The target is the bacterial Holliday junction branch migration subunit RuvA: MYAYVKGKLTHLYPTHVVVETAGVGYEIQTPNSYRFQKHLDHEVLIHTSLIVREDAQLLYGFSSEEEKDMFLSLIKVTGIGPKSALAILATSTPNEVKRAIENENDTYLTKFPGIGKKTARQIVLDLKGKVKSLKKIAIHYYK

The starting design is a 63-residue minibinder: SAEIMRRMRAFQISTIRYQGRLDGDGGDDDEAGPLTEEEEAMARMMMEMNTRMFQALIKLEQQ

A model of the two together, with the target as the first chain:
């Protein structure tokens, strides 16, 4: 529904940011809110997805389409909800996660909060060969 | 500074963990059953504290 939100970054919180557009402040859950601090009070574009559950409707947002795509892939795995997927992306880049999946590195995947051996194996089983493997953006830009 | 960014990230990760426990969205983290009322109150208090500390660090970096 919401492919992106573009507007003024008005607030930063530990797990979300607020982006104001046309007088509306959109609360956007993000894995790396602290990395947006240099953009506070400036315009940003955040790639989003609305996740609707029976008890909540939350907007999830990412600085790149690669992060968004990895998030959407992860939440399709049984045992991985949006909060677990955010935790994974808070501690690893999309490329690191893709490599762990393609190399069947269950041990690496168990290091994420809330991810045990069962869920780590399920991530590999569900996603291996289905996640585009590429080094599209130089990691240097995120330092 | 790098230290301030590290502390902000730590508060972020802590908040993610508490939110996951409160929402029941924890993957196969099966060591805990439903939270007691006291555990829920503690988790909410910790998230509020994390928010205040996170906000203070943002102000420090903005000066």
């Amino acid at each position: 529904m919401y492919a992106y939100v573009k507007g003024k970054l008005t607030h930063l919180y530990p797990t979300h940011v607020v982006v104001e557009t046309a007088g509306v402040g959109y609360e956007i859950q993000t894995p790396n809110s602290y990395r947006f601090q240099k953009h506070l009070d400036h315009e940003v574009l955040i790639h989003t997805s609305l996740i609707v559950r029976e008890d909540a409707q939350l907007l999830y947002g990412f600085s790149s389409e690669e992060e968004k795509d990895m998030f959407l892939s992860l939440i399709k795995v049984t045992g991985i909800g949006p909060k677990s997927a955010l935790a994974i992306l808070a501690t690893s880049t999309p490329n690191e996660v893709k490599r762990a999946i393609e190399n069947e590195n269950d041990t690496y995947l168990t290091k994420f909060p809330g991810i045990g051996k069962k869920t780590a194996r399920q991530i590999v089983l569900d996603l291996k060969g289905k996640v585009k493997s590429l080094k599209k953006i130089a990691i240097h830009y995120y330092k | 500074s790098a230290e301030i960014m590290r502390r902000m990230r730590a508060f972020q990760i802590s908040t993610i963990r508490y939110q996951g426990r409160l929402d029941g969205d924890g993957g196969d983290d099966d060591e805990a059953g439903p939270l007691t009322e006291e555990e829920e109150a503690m988790a909410r208090m910790m998230m509020e504290m994390n928010t205040r500390m996170f906000q203070a660090l943002i102000k420090l970096e903005q000066q």

The binder's two helices meet a site that runs from RuvA's Leu12, Tyr13, Pro14 and Tyr34 to the helix carrying Lys83 and Ala87. An acidic loop between the binder's helices reaches toward RuvA's Gly114 to Thr119. Every structure and binding outcome here is computed, and none has been measured. Each candidate is made from, and compared with, the best design so far, called the incumbent.

## Candidate 1: Phe11Trp and Gln12Leu

In the first helix, Phe11 grazes RuvA's Pro14, while Gln12 contacts its Pro14, Asn32 and Tyr34 and hydrogen-bonds to its backbone. What do Phe11Trp and Gln12Leu do together?

Prediction: The pair is predicted to bind worse, and no reliable bound arrangement emerges. Crowding near the target's Pro14 is plausible, but neither substitution can be singled out.

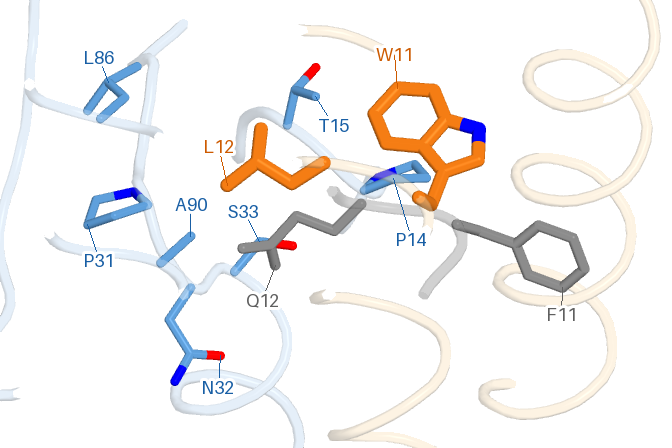
Phe11Trp and Gln12Leu, with old side chains gray, new ones orange, and target residues including Pro14, Asn32 and Ser33 blue. Only one of the repeated predictions is pictured each time, with dashes for its possible hydrogen bonds; the text goes by what most predictions agree on, which may be fewer bonds.

## Candidate 2: Phe11Leu

What about Phe11Leu alone, replacing the ring that skims RuvA's Pro14?

Prediction: This is a better predicted binder and becomes the incumbent. Leucine also only skims Pro14, and the binder's Phe54 loses touch with RuvA's Ser33, so the contacts do not explain the gain.

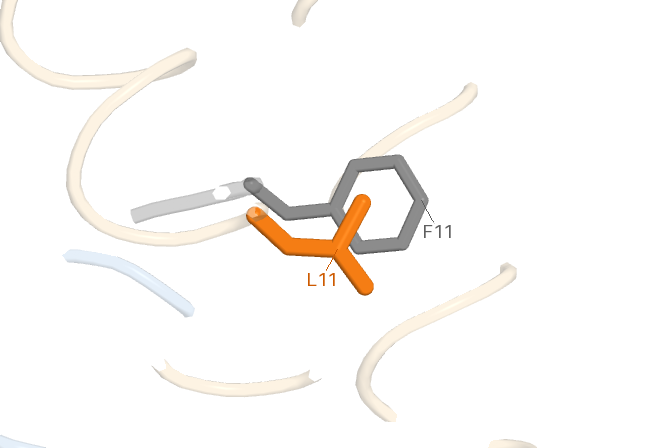
Phe11Leu, with no target residue near enough to draw.

## Candidate 3: Ile16Leu

The binder's Ile16 rests against RuvA's Ala87. Does moving its branch point with Ile16Leu matter?

Prediction: Modelled binding is about the same, and the incumbent stays. Leucine reaches the target's Thr15 and Leu86 as well as Ala87, suggesting that either hydrophobic shape fits.

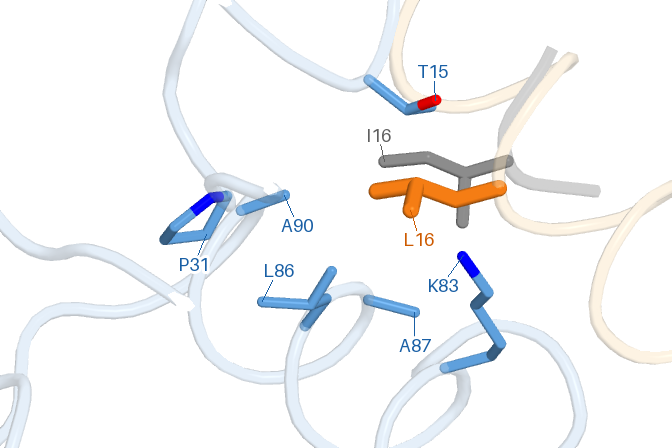
Ile16Leu among target residues Thr15, Leu86 and Ala87.

## Candidate 4: Phe54Asn

From the second helix, Phe54 lies against RuvA's Leu12, Tyr13, Pro14 and Tyr34. How does Phe54Asn fare?

Prediction: It is a far poorer predicted binder, with no dependable placement on the target. A small polar amide probably cannot cover this hydrophobic patch as the ring does.

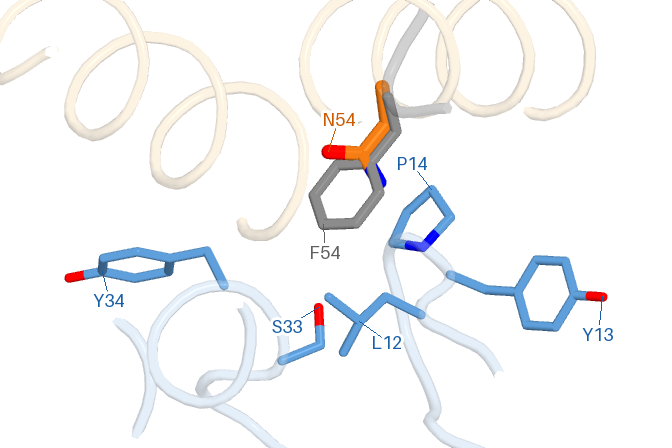
Phe54Asn beside target residues Leu12, Tyr13, Pro14 and Tyr34.

## Candidate 5: Met5Phe and Gln62Arg

Near the binder's two ends, Met5 leans on RuvA's Tyr34 and Gln62 brushes its Leu40. What follows from Met5Phe with Gln62Arg?

Prediction: The candidate is predicted to bind about as well and is set aside. Phe5 meets the target's Gln37 instead of Tyr34, while Arg62 contacts its Leu40 and forms a salt bridge with its Asp41. Such ion pairs often add little when water competes for the charges.

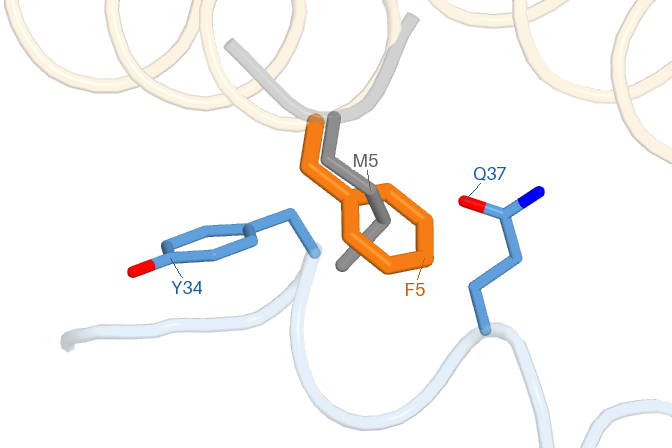
Met5Phe with target residues Tyr34 and Gln37.

## Candidate 6: Met5Val and Arg17Met

Along the first helix, Met5 touches RuvA's Tyr34 and Arg17 its Pro113. Do Met5Val and Arg17Met shift the balance?

Prediction: Expected binding holds level, so the incumbent remains. Both new residues keep the same partners, perhaps because these contacts mainly need some hydrocarbon surface.

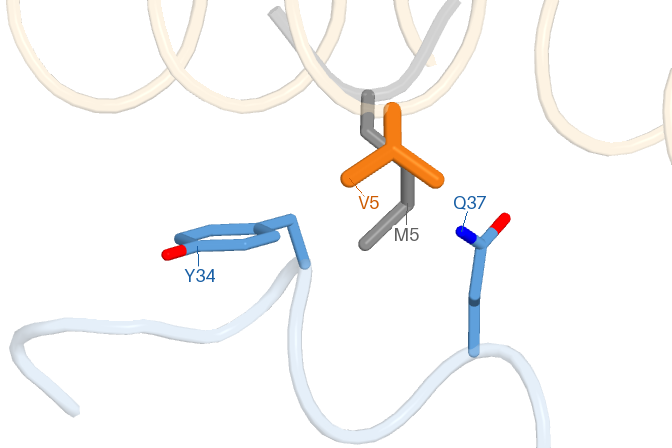
Met5Val near target residues Tyr34 and Gran37-adjacent surface, with Gln37 drawn.

## Candidate 7: Leu11Met and Arg17Met

The binder's Leu11 hardly reaches RuvA's Pro14, while Arg17 sits against the target's Pro113. What happens with Leu11Met and Arg17Met?

Prediction: This combination is predicted to bind worse. Met11 stays marginal, Met17 adds RuvA's Ala87, and the binder's Ile16 gains the target's Pro31 and Leu86. Since Arg17Met is tolerated alongside Met5Val, suspicion falls on Leu11Met, though the contacts offer no reason.

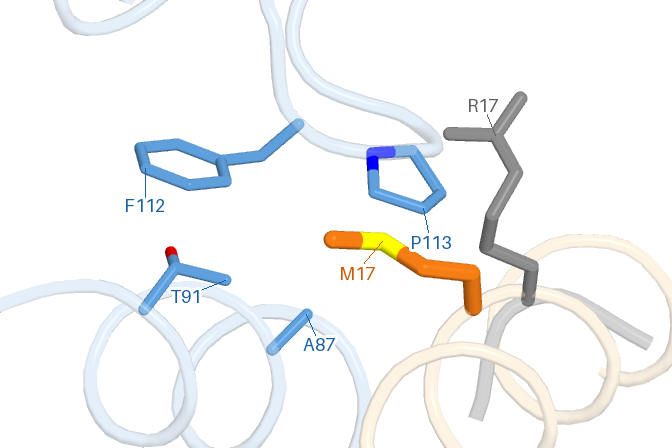
Arg17Met with target residues Ala87, Thr91 and Pro113.

## Candidate 8: Asp28Ser

In the incumbent's loop, Asp28 lightly touches RuvA's Gly114 to Gly116 and Thr119. What does removing its charge through Asp28Ser do?

Prediction: It gives a comparable predicted binder and is not kept. Ser28 grazes the target's Gly79, while the binder's Asp29 hydrogen-bonds to the backbone of RuvA's Lys118 and Thr119. The neighboring aspartate may be standing in.

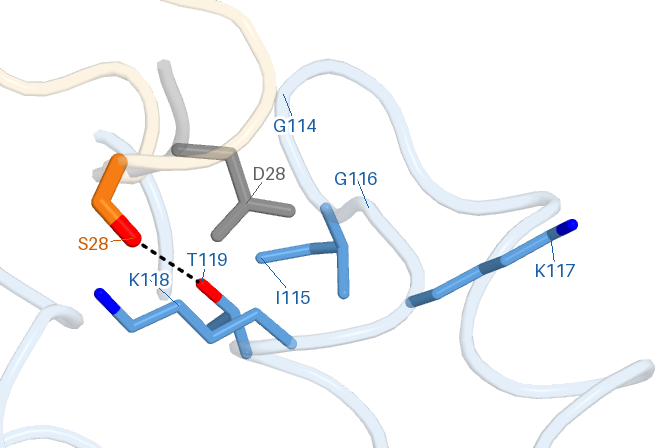
Asp28Ser beside target residues Gly114 through Thr119.

## Candidate 9: Glu61Leu

Late in the second helix, Glu61 contacts RuvA's Gln37. How does the hydrophobic Glu61Leu compare?

Prediction: Computed binding scarcely moves, and Glu61 stays. Leucine keeps the Gln37 contact, so the charge seems dispensable. Elsewhere, the binder's Arg9 loses its hydrogen bond to RuvA's Ala90.

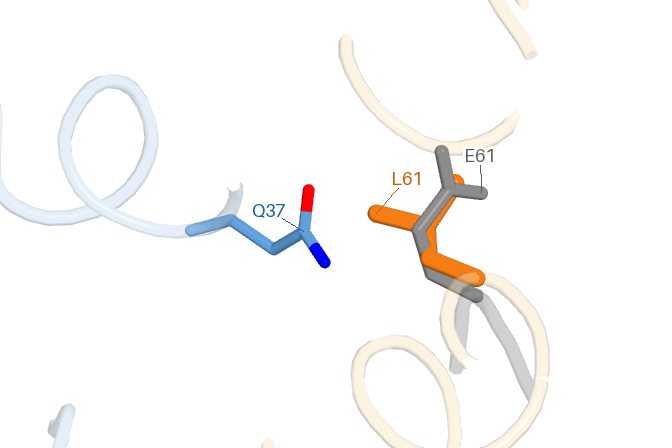
Glu61Leu next to target residue Gln37.

## Candidate 10: Gln12Ser

The binder's Gln12 touches RuvA's Pro14, Asn32 and Tyr34 and hydrogen-bonds to the target's Pro31 and Ser33. What comes of shortening it with Gln12Ser?

Prediction: The design is predicted to bind far better and takes over as incumbent. Ser12 sits against RuvA's Pro14 and hydrogen-bonds to its backbone. The binder's Ile16 gains the target's Leu86, and its Asp25 bonds to the backbone of RuvA's Gly81. A small polar residue may let the helix settle more comfortably, outweighing glutamine's lost contacts.

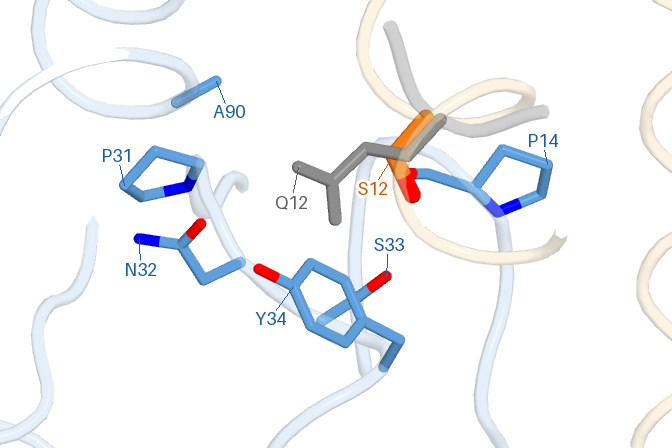
Gln12Ser among target residues Pro14, Pro31, Ser33 and Tyr34.

## Candidate 11: Met5Trp and Arg9Ile

The binder's Met5 and Arg9 both lie against RuvA's Tyr34, and Arg9 hydrogen-bonds to the target's Ala90 backbone. What is the effect of Met5Trp plus Arg9Ile?

Prediction: The result is a poorer predicted binder. Both residues still meet Tyr34, but the Ala90 bond disappears, as do bonds from the binder's Asp25 to RuvA's Ser84. Either tryptophan's bulk or the loss of arginine could be responsible.

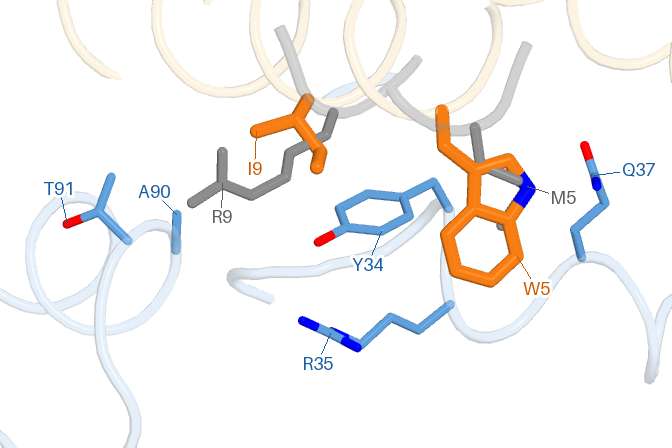
Met5Trp and Arg9Ile with target residues Tyr34, Gln37 and Ala90.

## Candidate 12: Asp28Thr

The loop's Asp28 now hydrogen-bonds to RuvA's Gly116, Lys118 and Thr119. Where does Asp28Thr lead?

Prediction: It is predicted to bind much as before and is not adopted. Thr28 contacts the target's Gly79, and the binder's Asp25 loses hydrogen bonds. The binder's Asp29 again appears to compensate, bonding to the backbone of RuvA's Gly116 and Thr119.

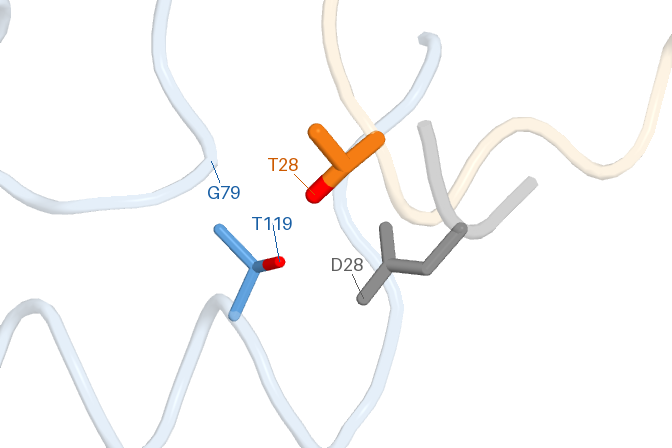
Asp28Thr near target residues Gly79 and Thr119, with the old binder overlaid on the new pose.

## Candidate 13: Arg9Ile and Gly27Ser

The binder's Arg9 spans RuvA's Tyr34 and Ala90, while its Gly27 brushes the target's Gly79 and Gly114. How do Arg9Ile and Gly27Ser perform?

Prediction: Together they are predicted to bind worse. Ser27 gains hydrogen bonds to RuvA's Gly114 and Thr119 and touches its Ile115, while Ile9 retains only Tyr34. Arg9Ile is shared with candidate 11, making it the likelier cause, although it is never tested alone.

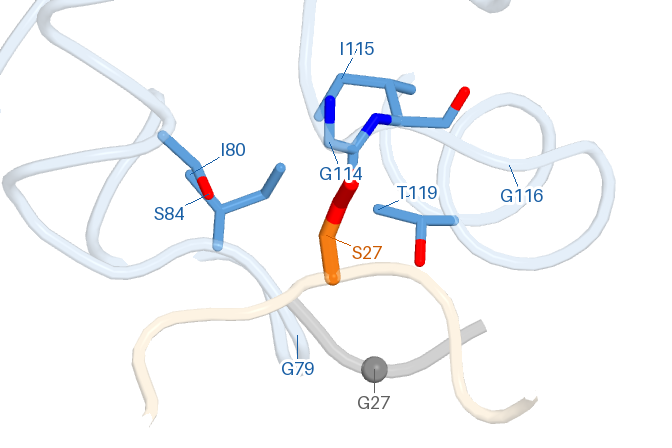
Gly27Ser with target residues Gly79, Gly114, Ile115 and Thr119.

## Candidate 14: Gly20Val and Ile58Leu

Gly20 in the first helix just reaches RuvA's Lys83, and Ile58 in the second rests on the target's Leu12. What do Gly20Val and Ile58Leu bring?

Prediction: They make a better predicted binder, and both carry forward. Val20 lies against RuvA's Lys83 and Pro113, while Leu58 spans its Leu12 and Leu40. The binder's Gln19 gains a hydrogen bond to Lys83, though its Arg9 loses the one to RuvA's Ala90. Extra buried nonpolar surface may explain the gain, but the credit cannot be divided.

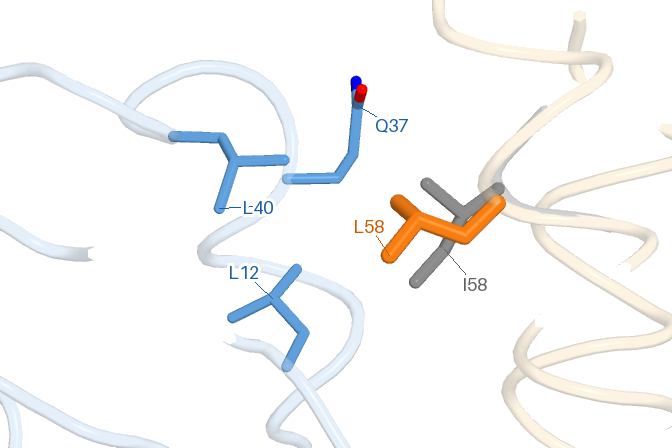
Ile58Leu beside target residues Leu12, Gln37 and Leu40.

## Candidate 15: Arg9Pro

Within the first helix, Arg9 still leans on RuvA's Tyr34. What does Arg9Pro change?

Prediction: This candidate is predicted to bind far worse. Pro9 keeps the Tyr34 contact, but the binder's Met5 loses RuvA's Gln37, its Ile16 loses RuvA's Lys83, and its Gln19 no longer hydrogen-bonds to that lysine. Proline lacks a backbone amide hydrogen and probably distorts the helix.

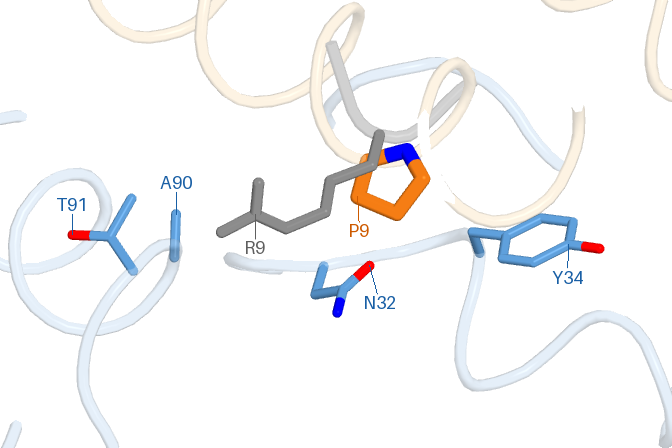
Arg9Pro with target residues Asn32, Tyr34 and Ala90.

## Candidate 16: Ala32Asp and Leu58Val

The binder's Ala32, in the loop, has no lasting target contact, while its Leu58 touches RuvA's Leu12 and Leu40. How do Ala32Asp and Leu58Val compare?

Prediction: Modelled binding is similar, leaving the incumbent in place. Asp32 finds no stable partner. Val58 keeps Leu12, loses Leu40 and bonds through its backbone to RuvA's Gln37, while the loop's hydrogen bonds rearrange. Reaching Leu40 from here seems optional.

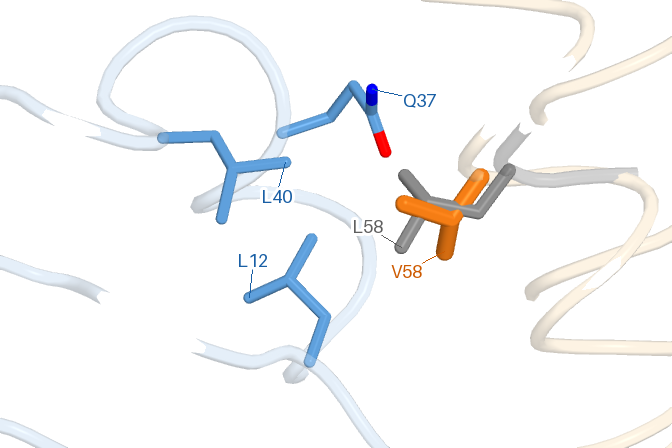
Leu58Val near target residues Leu12, Gln37 and Leu40.

## Candidate 17: Gly27Ala

The loop's Gly27 skims RuvA's Gly79 and Gly114. Does adding a methyl group with Gly27Ala register?

Prediction: It is an equivalent predicted binder and is passed over. Ala27 only grazes Gly114. The binder's Asp25 gains a salt bridge to RuvA's Arg53 as its Asp28 loses a bond to the target's Lys117, changes that may offset each other.

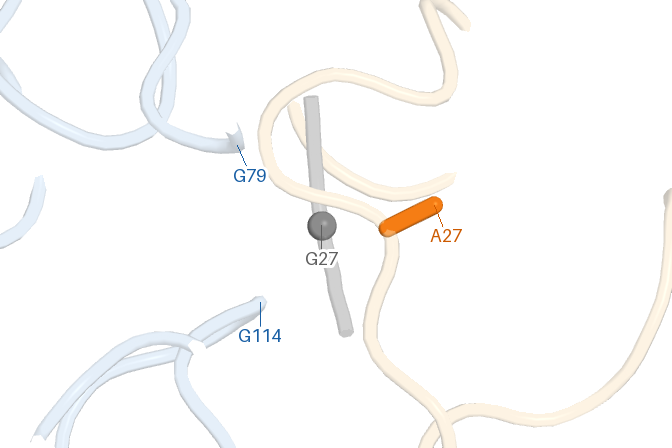
Gly27Ala with target residues Gly79 and Gly114.

## Candidate 18: Gly26Asn

The binder's Gly26 also makes glancing contact with RuvA's Gly79 and Gly114. What about Gly26Asn?

Prediction: Expected binding is essentially unchanged, so glycine stays. Asparagine makes the same faint contacts, apparently finding no partner for its amide.

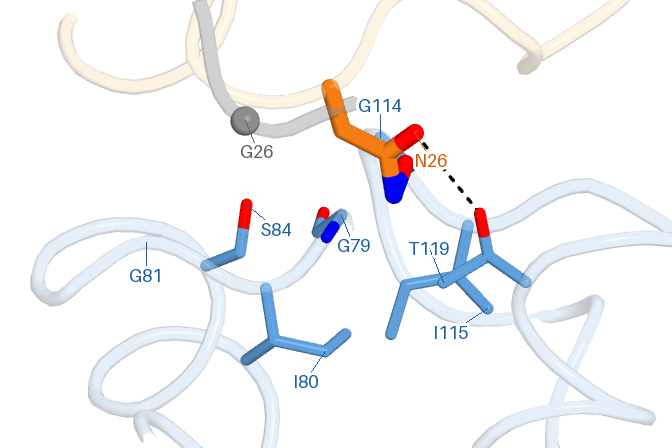
Gly26Asn among target residues Gly79, Ser84 and Gly114.

## Candidate 19: Glu31Asp

The loop's Glu31 brushes RuvA's Ile115. What does the shorter side chain of Glu31Asp do?

Prediction: The design is predicted to bind about equally well, and the incumbent stands. Asp31 has no persistent target contact, suggesting that the original touch contributes little.

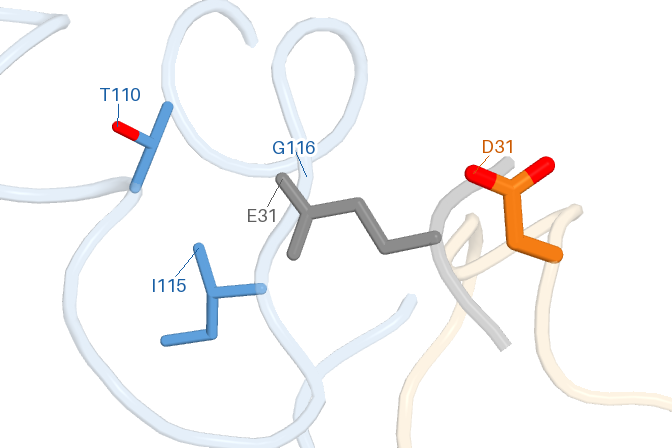
Glu31Asp near target residues Thr110, Ile115 and Gly116.

## What RuvA wants from a binder

The best design overall is candidate 14, carrying Phe11Leu, Gln12Ser, Gly20Val and Ile58Leu: SAEIMRRMRALSISTIRYQVRLDGDGGDDDEAGPLTEEEEAMARMMMEMNTRMFQALLKLEQQ

It is predicted to bind far better than the start, with a confidently modelled interface.

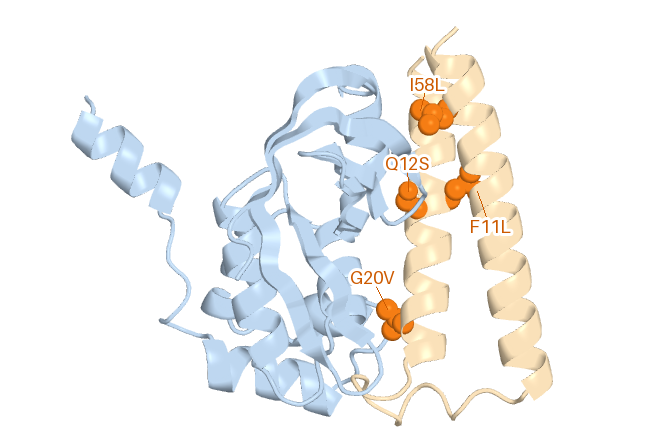
The final complex, with RuvA pale blue, the binder pale orange and side chains that differ from the start as orange spheres.

The predictions favor a large hydrophobic residue, here phenylalanine, at binder position 54, covering RuvA's Leu12, Tyr13, Pro14 and Tyr34. They also strongly favor a small hydrogen-bonding serine at position 12, beside the target's Pro14. Leucine is preferred at 11, for reasons the contacts leave open, and either isoleucine or leucine serves at 16 against RuvA's Ala87. Valine at 20 and leucine at 58 are favored as a pair that extends the nonpolar contact.

The binder's loop tolerates several substitutions without predicted gain, with an aspartate at 28 or 29 able to engage the target backbone around Gly116 to Thr119. Arginine is the safest choice at binder position 9. The predictions argue most strongly against proline there and a small polar residue at 54, and more tentatively against isoleucine at 9 and methionine at 11. Tryptophan at 11 combined with leucine at 12 is also disfavored.